Student: The target is antibiotic biosynthesis monooxygenase from Brevundimonas sp.: MYGLITRLTANPGQREALTELLVGGLAYRPGCLSYIVALDPQTHDGLWVTEVWMDEAAHKASLAMPETKSFTTRGWPMIATMHDTVVTQPVGGLGLD

The starting antibody Fv, numbered sequentially along each chain, is: VH: EVQLEQSGAELMKPGASVKISCKATGYSVTRRNMEWIKQRPGHSLEWIGEIYPLVELEYYNEKVKGKVTFTADASSNTAYMQLSSLTSEDSAVYYCARRDEGFEYWGQGTTLTVSS VL: DIELTQSPATLSVTPGDSVSLSCRASQSIGNGLHWYQQKSHESPRLLIKYASTLESGIPSRFSGSGSGTDFTLSINSVETEDFGVYFCQQGKQRPFTFGGGTKLDIK

Here is the predicted structure of the unmutated complex.
Amino acid sequence: MYGLITRLTANPGQREALTELLVGGLAYRPGCLSYIVALDPQTHDGLWVTEVWMDEAAHKASLAMPETKSFTTRGWPMIATMHDTVVTQPVGGLGLD
Amino acid sequence: EVQLEQSGAELMKPGASVKISCKATGYSVTRRNMEWIKQRPGHSLEWIGEIYPLVELEYYNEKVKGKVTFTADASSNTAYMQLSSLTSEDSAVYYCARRDEGFEYWGQGTTLTVSS
Amino acid sequence: DIELTQSPATLSVTPGDSVSLSCRASQSIGNGLHWYQQKSHESPRLLIKYASTLESGIPSRFSGSGSGTDFTLSINSVETEDFGVYFCQQGKQRPFTFGGGTKLDIK
Repeated sequence: MYGLITRLTANPGQREALTELLVGGLAYRPGCLSYIVALDPQTHDGLWVTEVWMDEAAHKASLAMPETKSFTTRGWPMIATMHDTVVTQPVGGLGLD
Repeated sequence: EVQLEQSGAELMKPGASVKISCKATGYSVTRRNMEWIKQRPGHSLEWIGEIYPLVELEYYNEKVKGKVTFTADASSNTAYMQLSSLTSEDSAVYYCARRDEGFEYWGQGTTLTVSS
Repeated sequence: DIELTQSPATLSVTPGDSVSLSCRASQSIGNGLHWYQQKSHESPRLLIKYASTLESGIPSRFSGSGSGTDFTLSINSVETEDFGVYFCQQGKQRPFTFGGGTKLDIK
């Protein structure tokens, strides 16, 4: 399994809209096993995205999908900062097969 | 420690293309965004755009539409900016930078001179 | 695009003087303003982020204030190493933009 953990800061006032685009647009791509968007309770504009993929190839294939291209156009301008993406090797967990 | 090392100065003719490299050390270029900034002599800094290689995302300032292309190579940990159809207006120092909150890390700059 | 207007364009001072540099945004950017110093033939150096947060390794004689549209960089007791050009930059929304700069010269 291939895991990604990303911390984001939305443009002021755009966190809710960004969250909707992430959940509605990116959460249901083939090969994605888990996609969780969480608000950062310590900031007004911070959020976390935790992803688990079957493998790295499935994630790479997802980048060409229409859902991902739509996010580049509509969602990326709402992101002030993409802080860091941590690559992980998930070994299991509740809800994962 | 994070360091950004850019390729050397370039002397080019109008109409040519050039590719400027930015090698990162101290972190993976694929897991962070890379920013590109232009500075002409006697002018302020101008943001060109950014690349986030892990998600194959490139975002360009509208002012450079069709002029600039960003790429990155994970195996060499290097980001690239290509400028096409060069004119004298492209003569400048070009910086790569990593933006965490502001632009915390800068390359040393690459001087591009376009002359006939 | 959000325009940033810096004033004055040039400021001539004697070492030991205290100075303030102004940056005005064409629309509200909250606290999304950063300050940089650039010396001759060098890359810019981040001084202040989010209007008032001093970057690690920057001397405490530098400080920033303001929000919305009006921002100030202050230097208490200017030292000879402080001469150069100072830029403000908004990081609120794309495209990110820079002010025209204020040159700090020795008198």

Tutor: All structures and binding outcomes here are computed rather than measured.

Student: What happens with heavy R31L and R32H in CDR-H1?

Tutor: This variant ranks higher and becomes the best design so far. Heavy L31 keeps the arginine's contact with the target's V87 and adds T85. Heavy H32 still touches the target's H83 but gives up a salt bridge to D84. Leucine may suit that partly nonpolar strand, though neither replacement is tested alone.

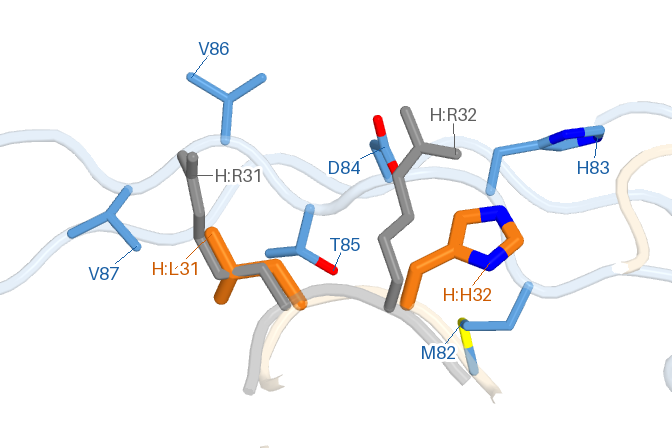
Heavy R31L and R32H near target H83, D84, T85 and V87, with old side chains gray, new ones orange and target residues blue. In every panel, a dashed line is a polar contact in that particular model; the text follows the consensus of the predictions, so the two can differ.

Student: How about adding heavy Y52W and L54R in CDR-H2, with light K92T?

Tutor: It ranks far lower. Heavy W52 still meets the target's W76 and M82 but lacks tyrosine's hydrogen bond to T85. Heavy R54 loses leucine's packing against the target's L4 and H59, a patch that may disfavor charge. Light T92 trades a backbone hydrogen bond to the target's N11 for contact with P12.

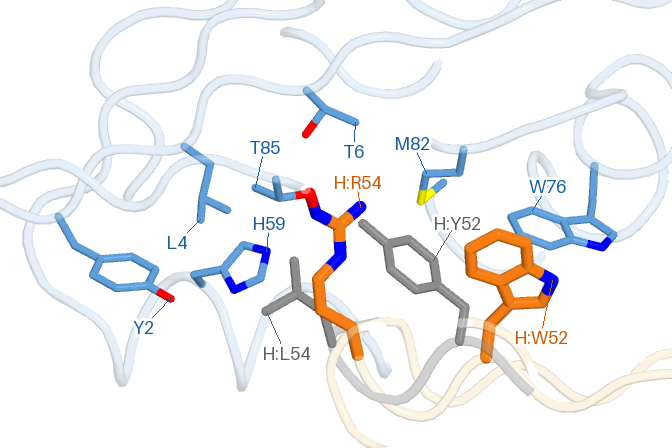
Heavy Y52W and L54R near target L4, H59, W76, M82 and T85.

Student: And heavy L31R, H32R and Y52W?

Tutor: That comes out behind in the prediction. Heavy R31 forms a salt bridge with the target's D84 but leaves T85 and V87, while heavy R32 keeps touching H83. Heavy W52 again has no hydrogen bond to the target's T85. The new charge pair apparently cannot cover the losses.

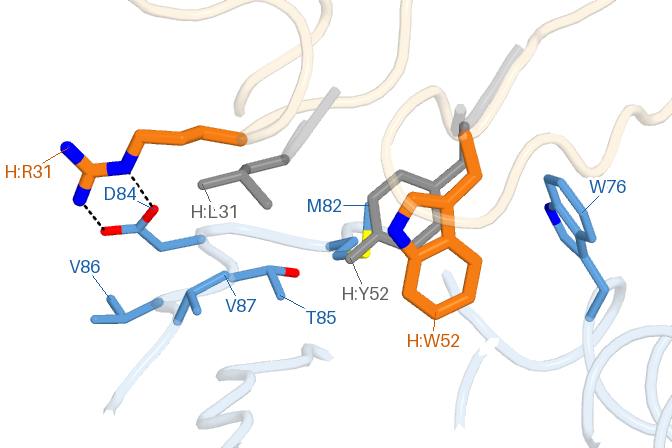
Heavy Y52W and L31R near target W76, M82, D84, T85 and V87.

Student: What about heavy Y52W with light F96P in CDR-L3?

Tutor: The pair ranks lower. Heavy W52 gains the target's I79 but misses the T85 hydrogen bond, and light P96 loses a faint contact with A80. Heavy E50 also stops hydrogen bonding to the target's W76. Tyrosine's hydroxyl may matter more than a larger ring.

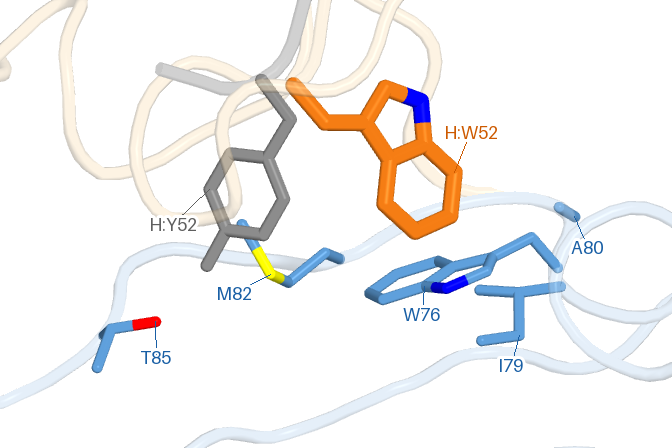
Heavy Y52W near target W76, I79, M82 and T85.

Student: How do heavy V55L, light G30S and light E55Q fare?

Tutor: They come out ahead in the prediction, and all three are kept. The contacts do not explain why. Heavy V55 rests against the target's helical L63, whereas the leucine only grazes H59 and L63. Neither light position holds a steady contact before or after.

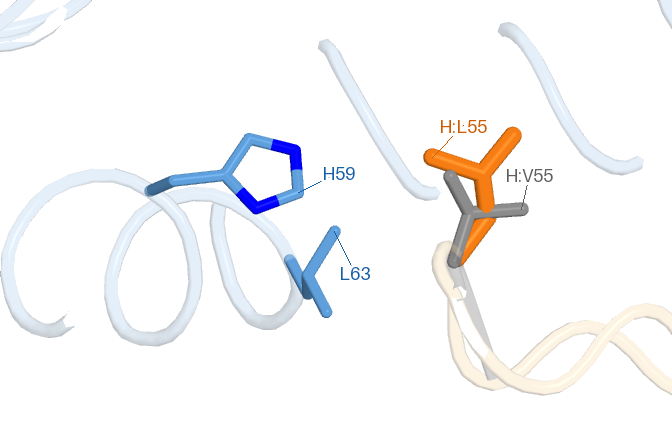
Heavy V55L near target H59 and L63.

Student: What about heavy N33D and E56P with light Y50M?

Tutor: This variant ranks far lower. Heavy D33 nearly loses asparagine's contact with the target's W76, perhaps because charge is unwelcome beside that ring. Heavy P56 gives up both a salt bridge to the target's K60 and packing against L63. Light M50 loses a faint touch on the target's T81, and the whole pose shifts.

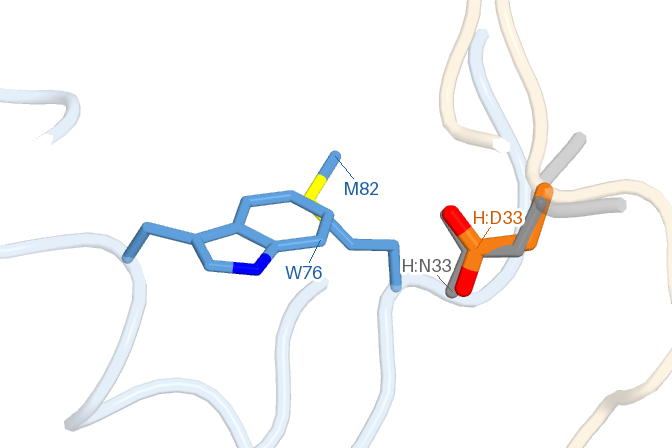
Heavy N33D near target W76 and M82.

Student: And heavy L54Y and L55M with light Y50F?

Tutor: They come out far behind in the prediction. The antibody has no reliable placement, so the new contacts cannot be read. Heavy L54 normally nestles against the target's L4, H59 and T85, while the other two positions touch only lightly. Tyrosine might crowd that recess, but this is a guess.

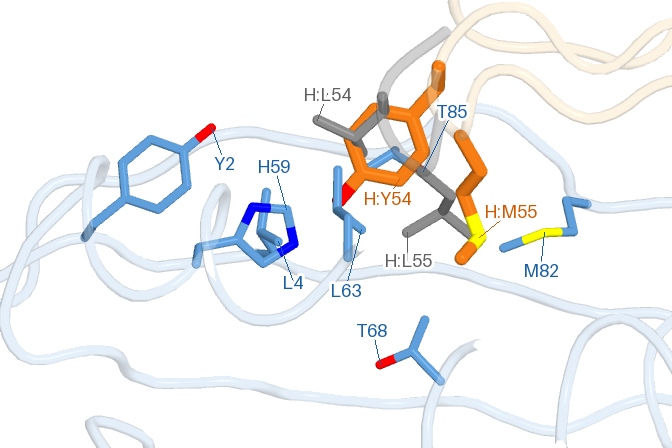
Heavy L54Y and L55M near target L4, H59, L63 and T85.

Student: What do heavy L31I and R99E do?

Tutor: The ranking is about level, so neither is kept. Heavy I31 retains the target's T85 but loses V87. In CDR-H3, heavy E99 swaps arginine's hydrogen bond to the target's A80 backbone for one to T81. Positive charge there seems dispensable.

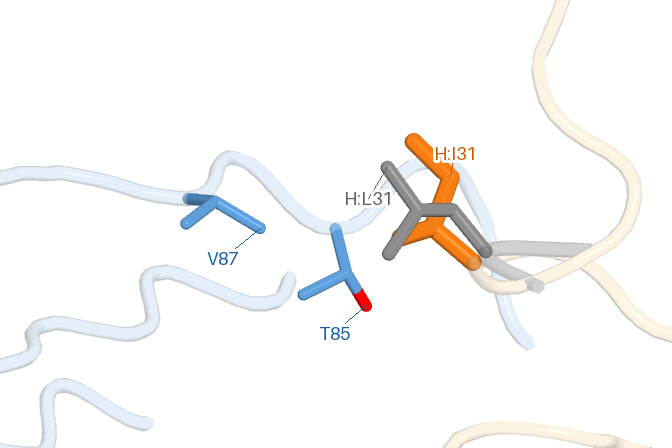
Heavy L31I near target T85 and V87.

Student: How about heavy L57W and R99W?

Tutor: That variant ranks lower, for reasons the contacts leave unclear. Heavy W57 meets the target's T72 and W76, just as leucine does. Heavy W99 keeps the hydrogen bond to the target's A80 and adds one to T81, although light R94 loses its bond to the W76 backbone.

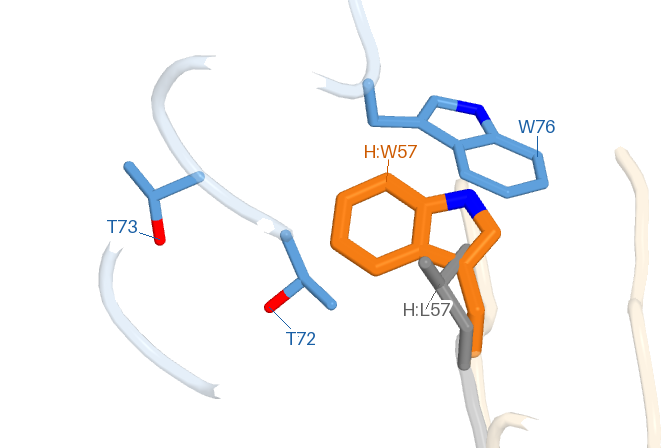
Heavy L57W near target T72 and W76.

Student: And heavy N33V with R99F?

Tutor: This pair comes out far ahead in the prediction and joins the best design so far. Heavy V33 keeps the target's W76 and adds M82, both plausible partners for a small nonpolar side chain. Heavy F99 drops the hydrogen bond and merely brushes the target's A80, T81 and M82. Nearby, heavy R98 gains a salt bridge to the target's D84, and heavy D100 a hydrogen bond to H83. The gain may partly reflect this resettling, and neither replacement can take sole credit.

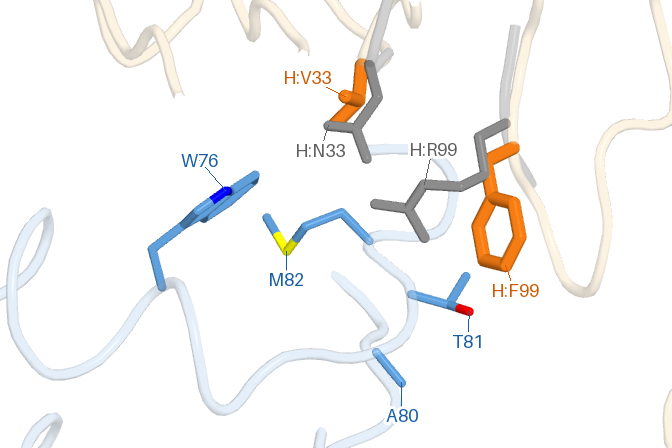
Heavy N33V and R99F near target W76, A80, T81 and M82.

Student: What about light I29V and N31S in CDR-L1?

Tutor: The ranking hardly moves, and they are not kept. Neither position touches the target steadily, before or after.

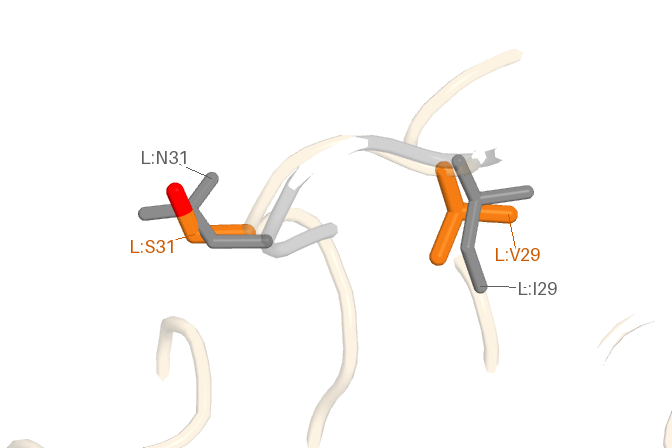
Light I29V and N31S, with no target residue close enough to draw.

Student: And heavy E101D in CDR-H3 with light Q93G?

Tutor: They come out about even and are left aside. The shorter heavy D101 trades packing against the target's H83 for hydrogen bonds to T81, seemingly a fair exchange. Light position 93 skims the target's N11 either way.

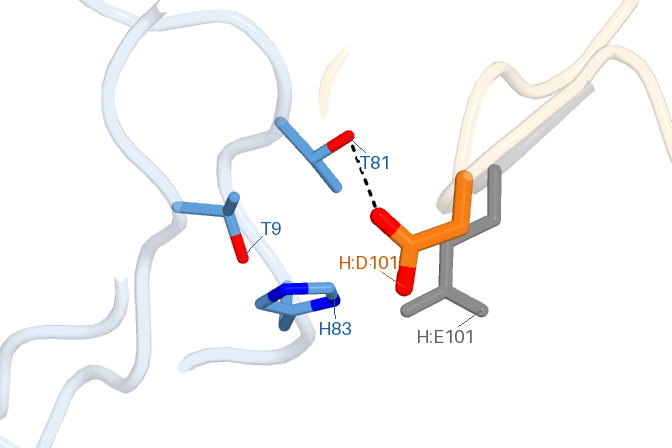
Heavy E101D near target T81 and H83.

Student: What if heavy E101D comes with heavy S28I?

Tutor: It ranks about the same, so nothing carries forward. Heavy D101 makes the same switch to the target's T81, and heavy position 28 has no stable contact as serine or isoleucine.

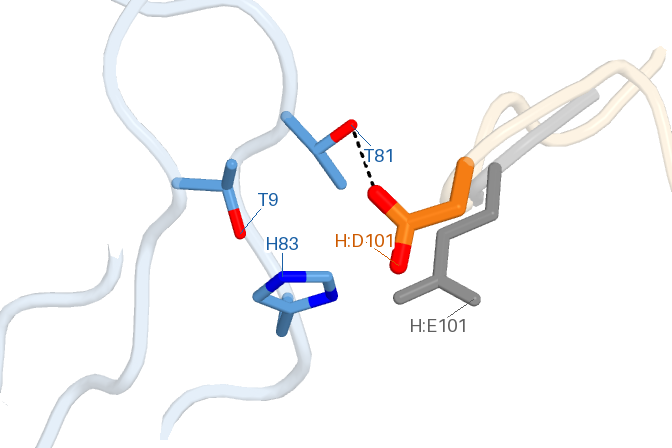
Heavy E101D beside target T9, T81 and H83.

Student: And heavy E101D with light K92L?

Tutor: The prediction is essentially a tie, leaving the best design so far unchanged. Heavy D101 again bonds to the target's T81. Light L92 rests on the target's P12 as lysine does, suggesting that this loop contact needs no charge.

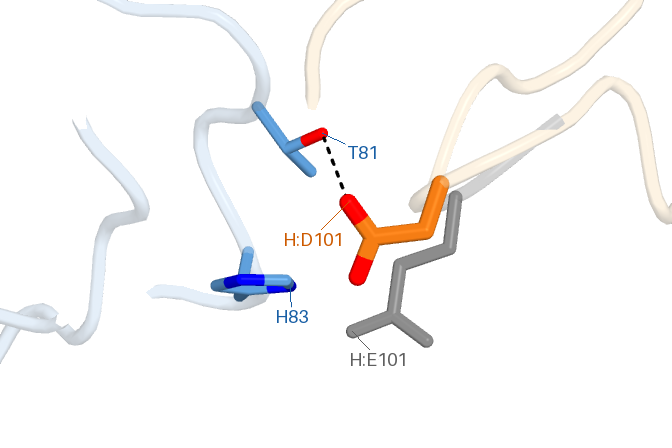
Heavy E101D near target T81 and H83.

Student: How do heavy L54M and Y59F with light F96Y fare?

Tutor: They rank lower. Heavy M54 keeps the target's L4 and H59 but loses T85, while heavy F59 keeps W76 but loses P77. Light Y96 turns a faint contact with the target's A80 into a hydrogen bond to its backbone, apparently too little to offset the thinner packing.

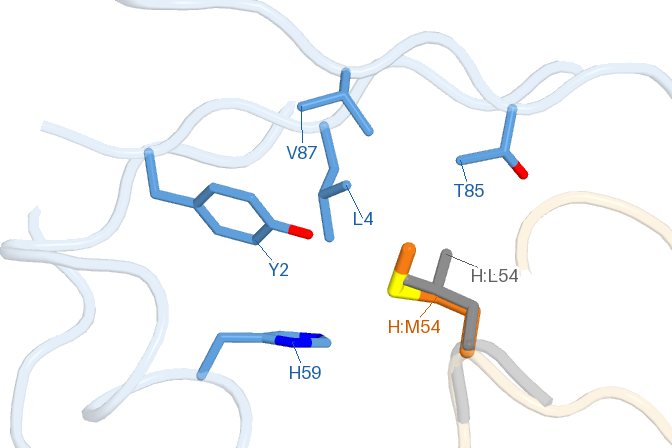
Heavy L54M near target L4, H59 and T85.

Student: What about heavy L31R and V33I?

Tutor: These fall far behind in the prediction, although their own partners stay the same: the target's V87 for heavy 31, and W76 and M82 for heavy 33. Elsewhere, heavy L54 loses the target's L4 and heavy R98 loses its D84 salt bridge. The larger side chains may unsettle their neighbors.

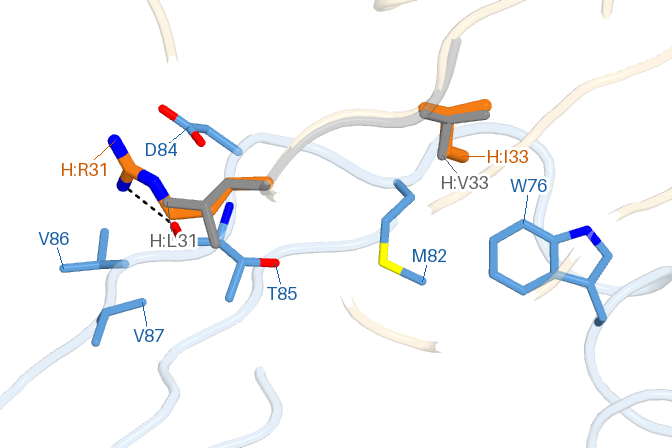
Heavy L31R and V33I near target W76, M82, D84 and V87.

Student: And heavy L55F with R98L?

Tutor: This variant ranks lower. Heavy F55 goes from glancing contacts to packing against the target's L4 and H59, but heavy L54 loses H59. Heavy L98 cannot keep the salt bridge to the target's D84, and heavy L31 and H32 lose contacts along that strand. The missing charge pair is a plausible cause.

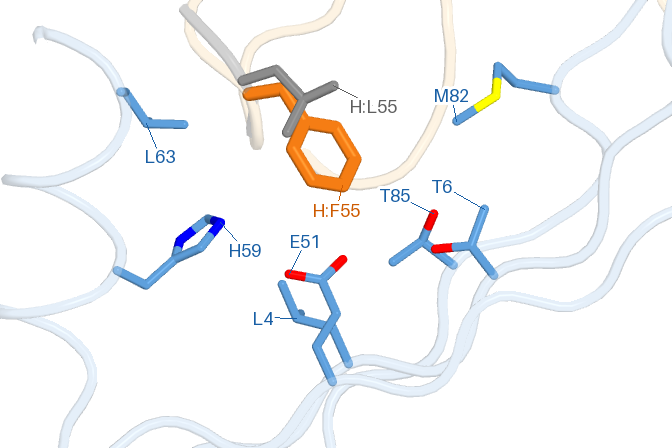
Heavy L55F near target L4, H59 and L63.

Student: How about heavy E101D with light G32S and K92L?

Tutor: It ranks about level and is not kept. Heavy D101 again bonds to the target's T81. Light S32 newly grazes the target's P12, and light L92 adds N11 contacts, while heavy V33 loses M82 and heavy Y59 loses P77. Gains and losses may cancel.

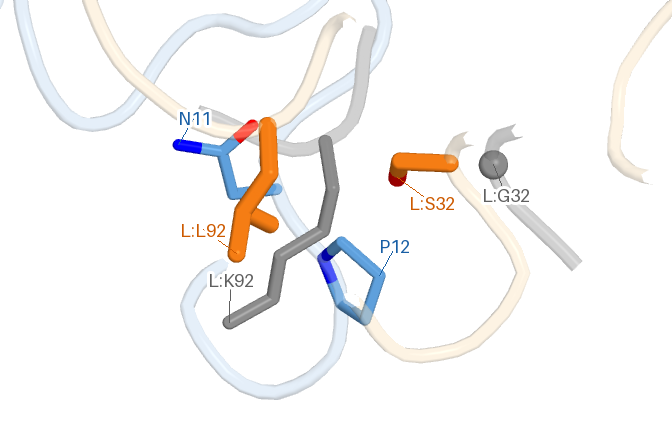
Light K92L and G32S near target N11 and P12.

Student: Which design is best overall?

Tutor: The one carrying heavy R31L, R32H, N33V, V55L and R99F with light G30S and E55Q. It ranks far higher than the start, and its interface is predicted with confidence: VH: EVQLEQSGAELMKPGASVKISCKATGYSVTLHVMEWIKQRPGHSLEWIGEIYPLLELEYYNEKVKGKVTFTADASSNTAYMQLSSLTSEDSAVYYCARFDEGFEYWGQGTTLTVSS VL: DIELTQSPATLSVTPGDSVSLSCRASQSISNGLHWYQQKSHESPRLLIKYASTLQSGIPSRFSGSGSGTDFTLSINSVETEDFGVYFCQQGKQRPFTFGGGTKLDIK

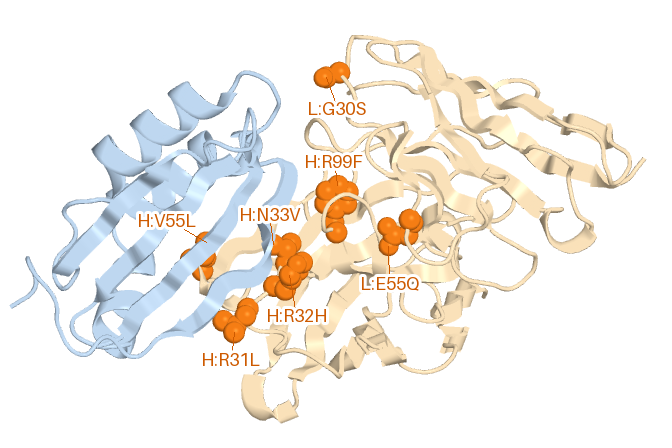
The final complex, with the target pale blue, the binder pale orange and side chains that differ from the start as orange spheres.

Student: What does this target want from a binder?

Tutor: The predictions favor a mostly nonpolar, aromatic surface around the target's W76 and M82. Heavy V33 and Y52 touch both, while heavy E50, L57, Y59 and light R94 also surround W76. Heavy 52 seems to need a hydroxyl for the target's T85. Leucine is favored at heavy 54, against the target's L4, H59 and T85, and at heavy 31, against V87.

At the edges, the predictions favor complementary charges: heavy E56 with the target's K60, and heavy R98 with D84. Heavy H32 and D100 also meet the target's H83–D84 stretch. Heavy 101 accepts either acid, and light 92 accepts lysine or leucine.

Avoid tryptophan at heavy 52, a return to arginine at heavy 31, replacing heavy L54, and removing either salt bridge. Each appears only in lower-ranked variants, though always alongside other replacements, so these cautions remain inferences.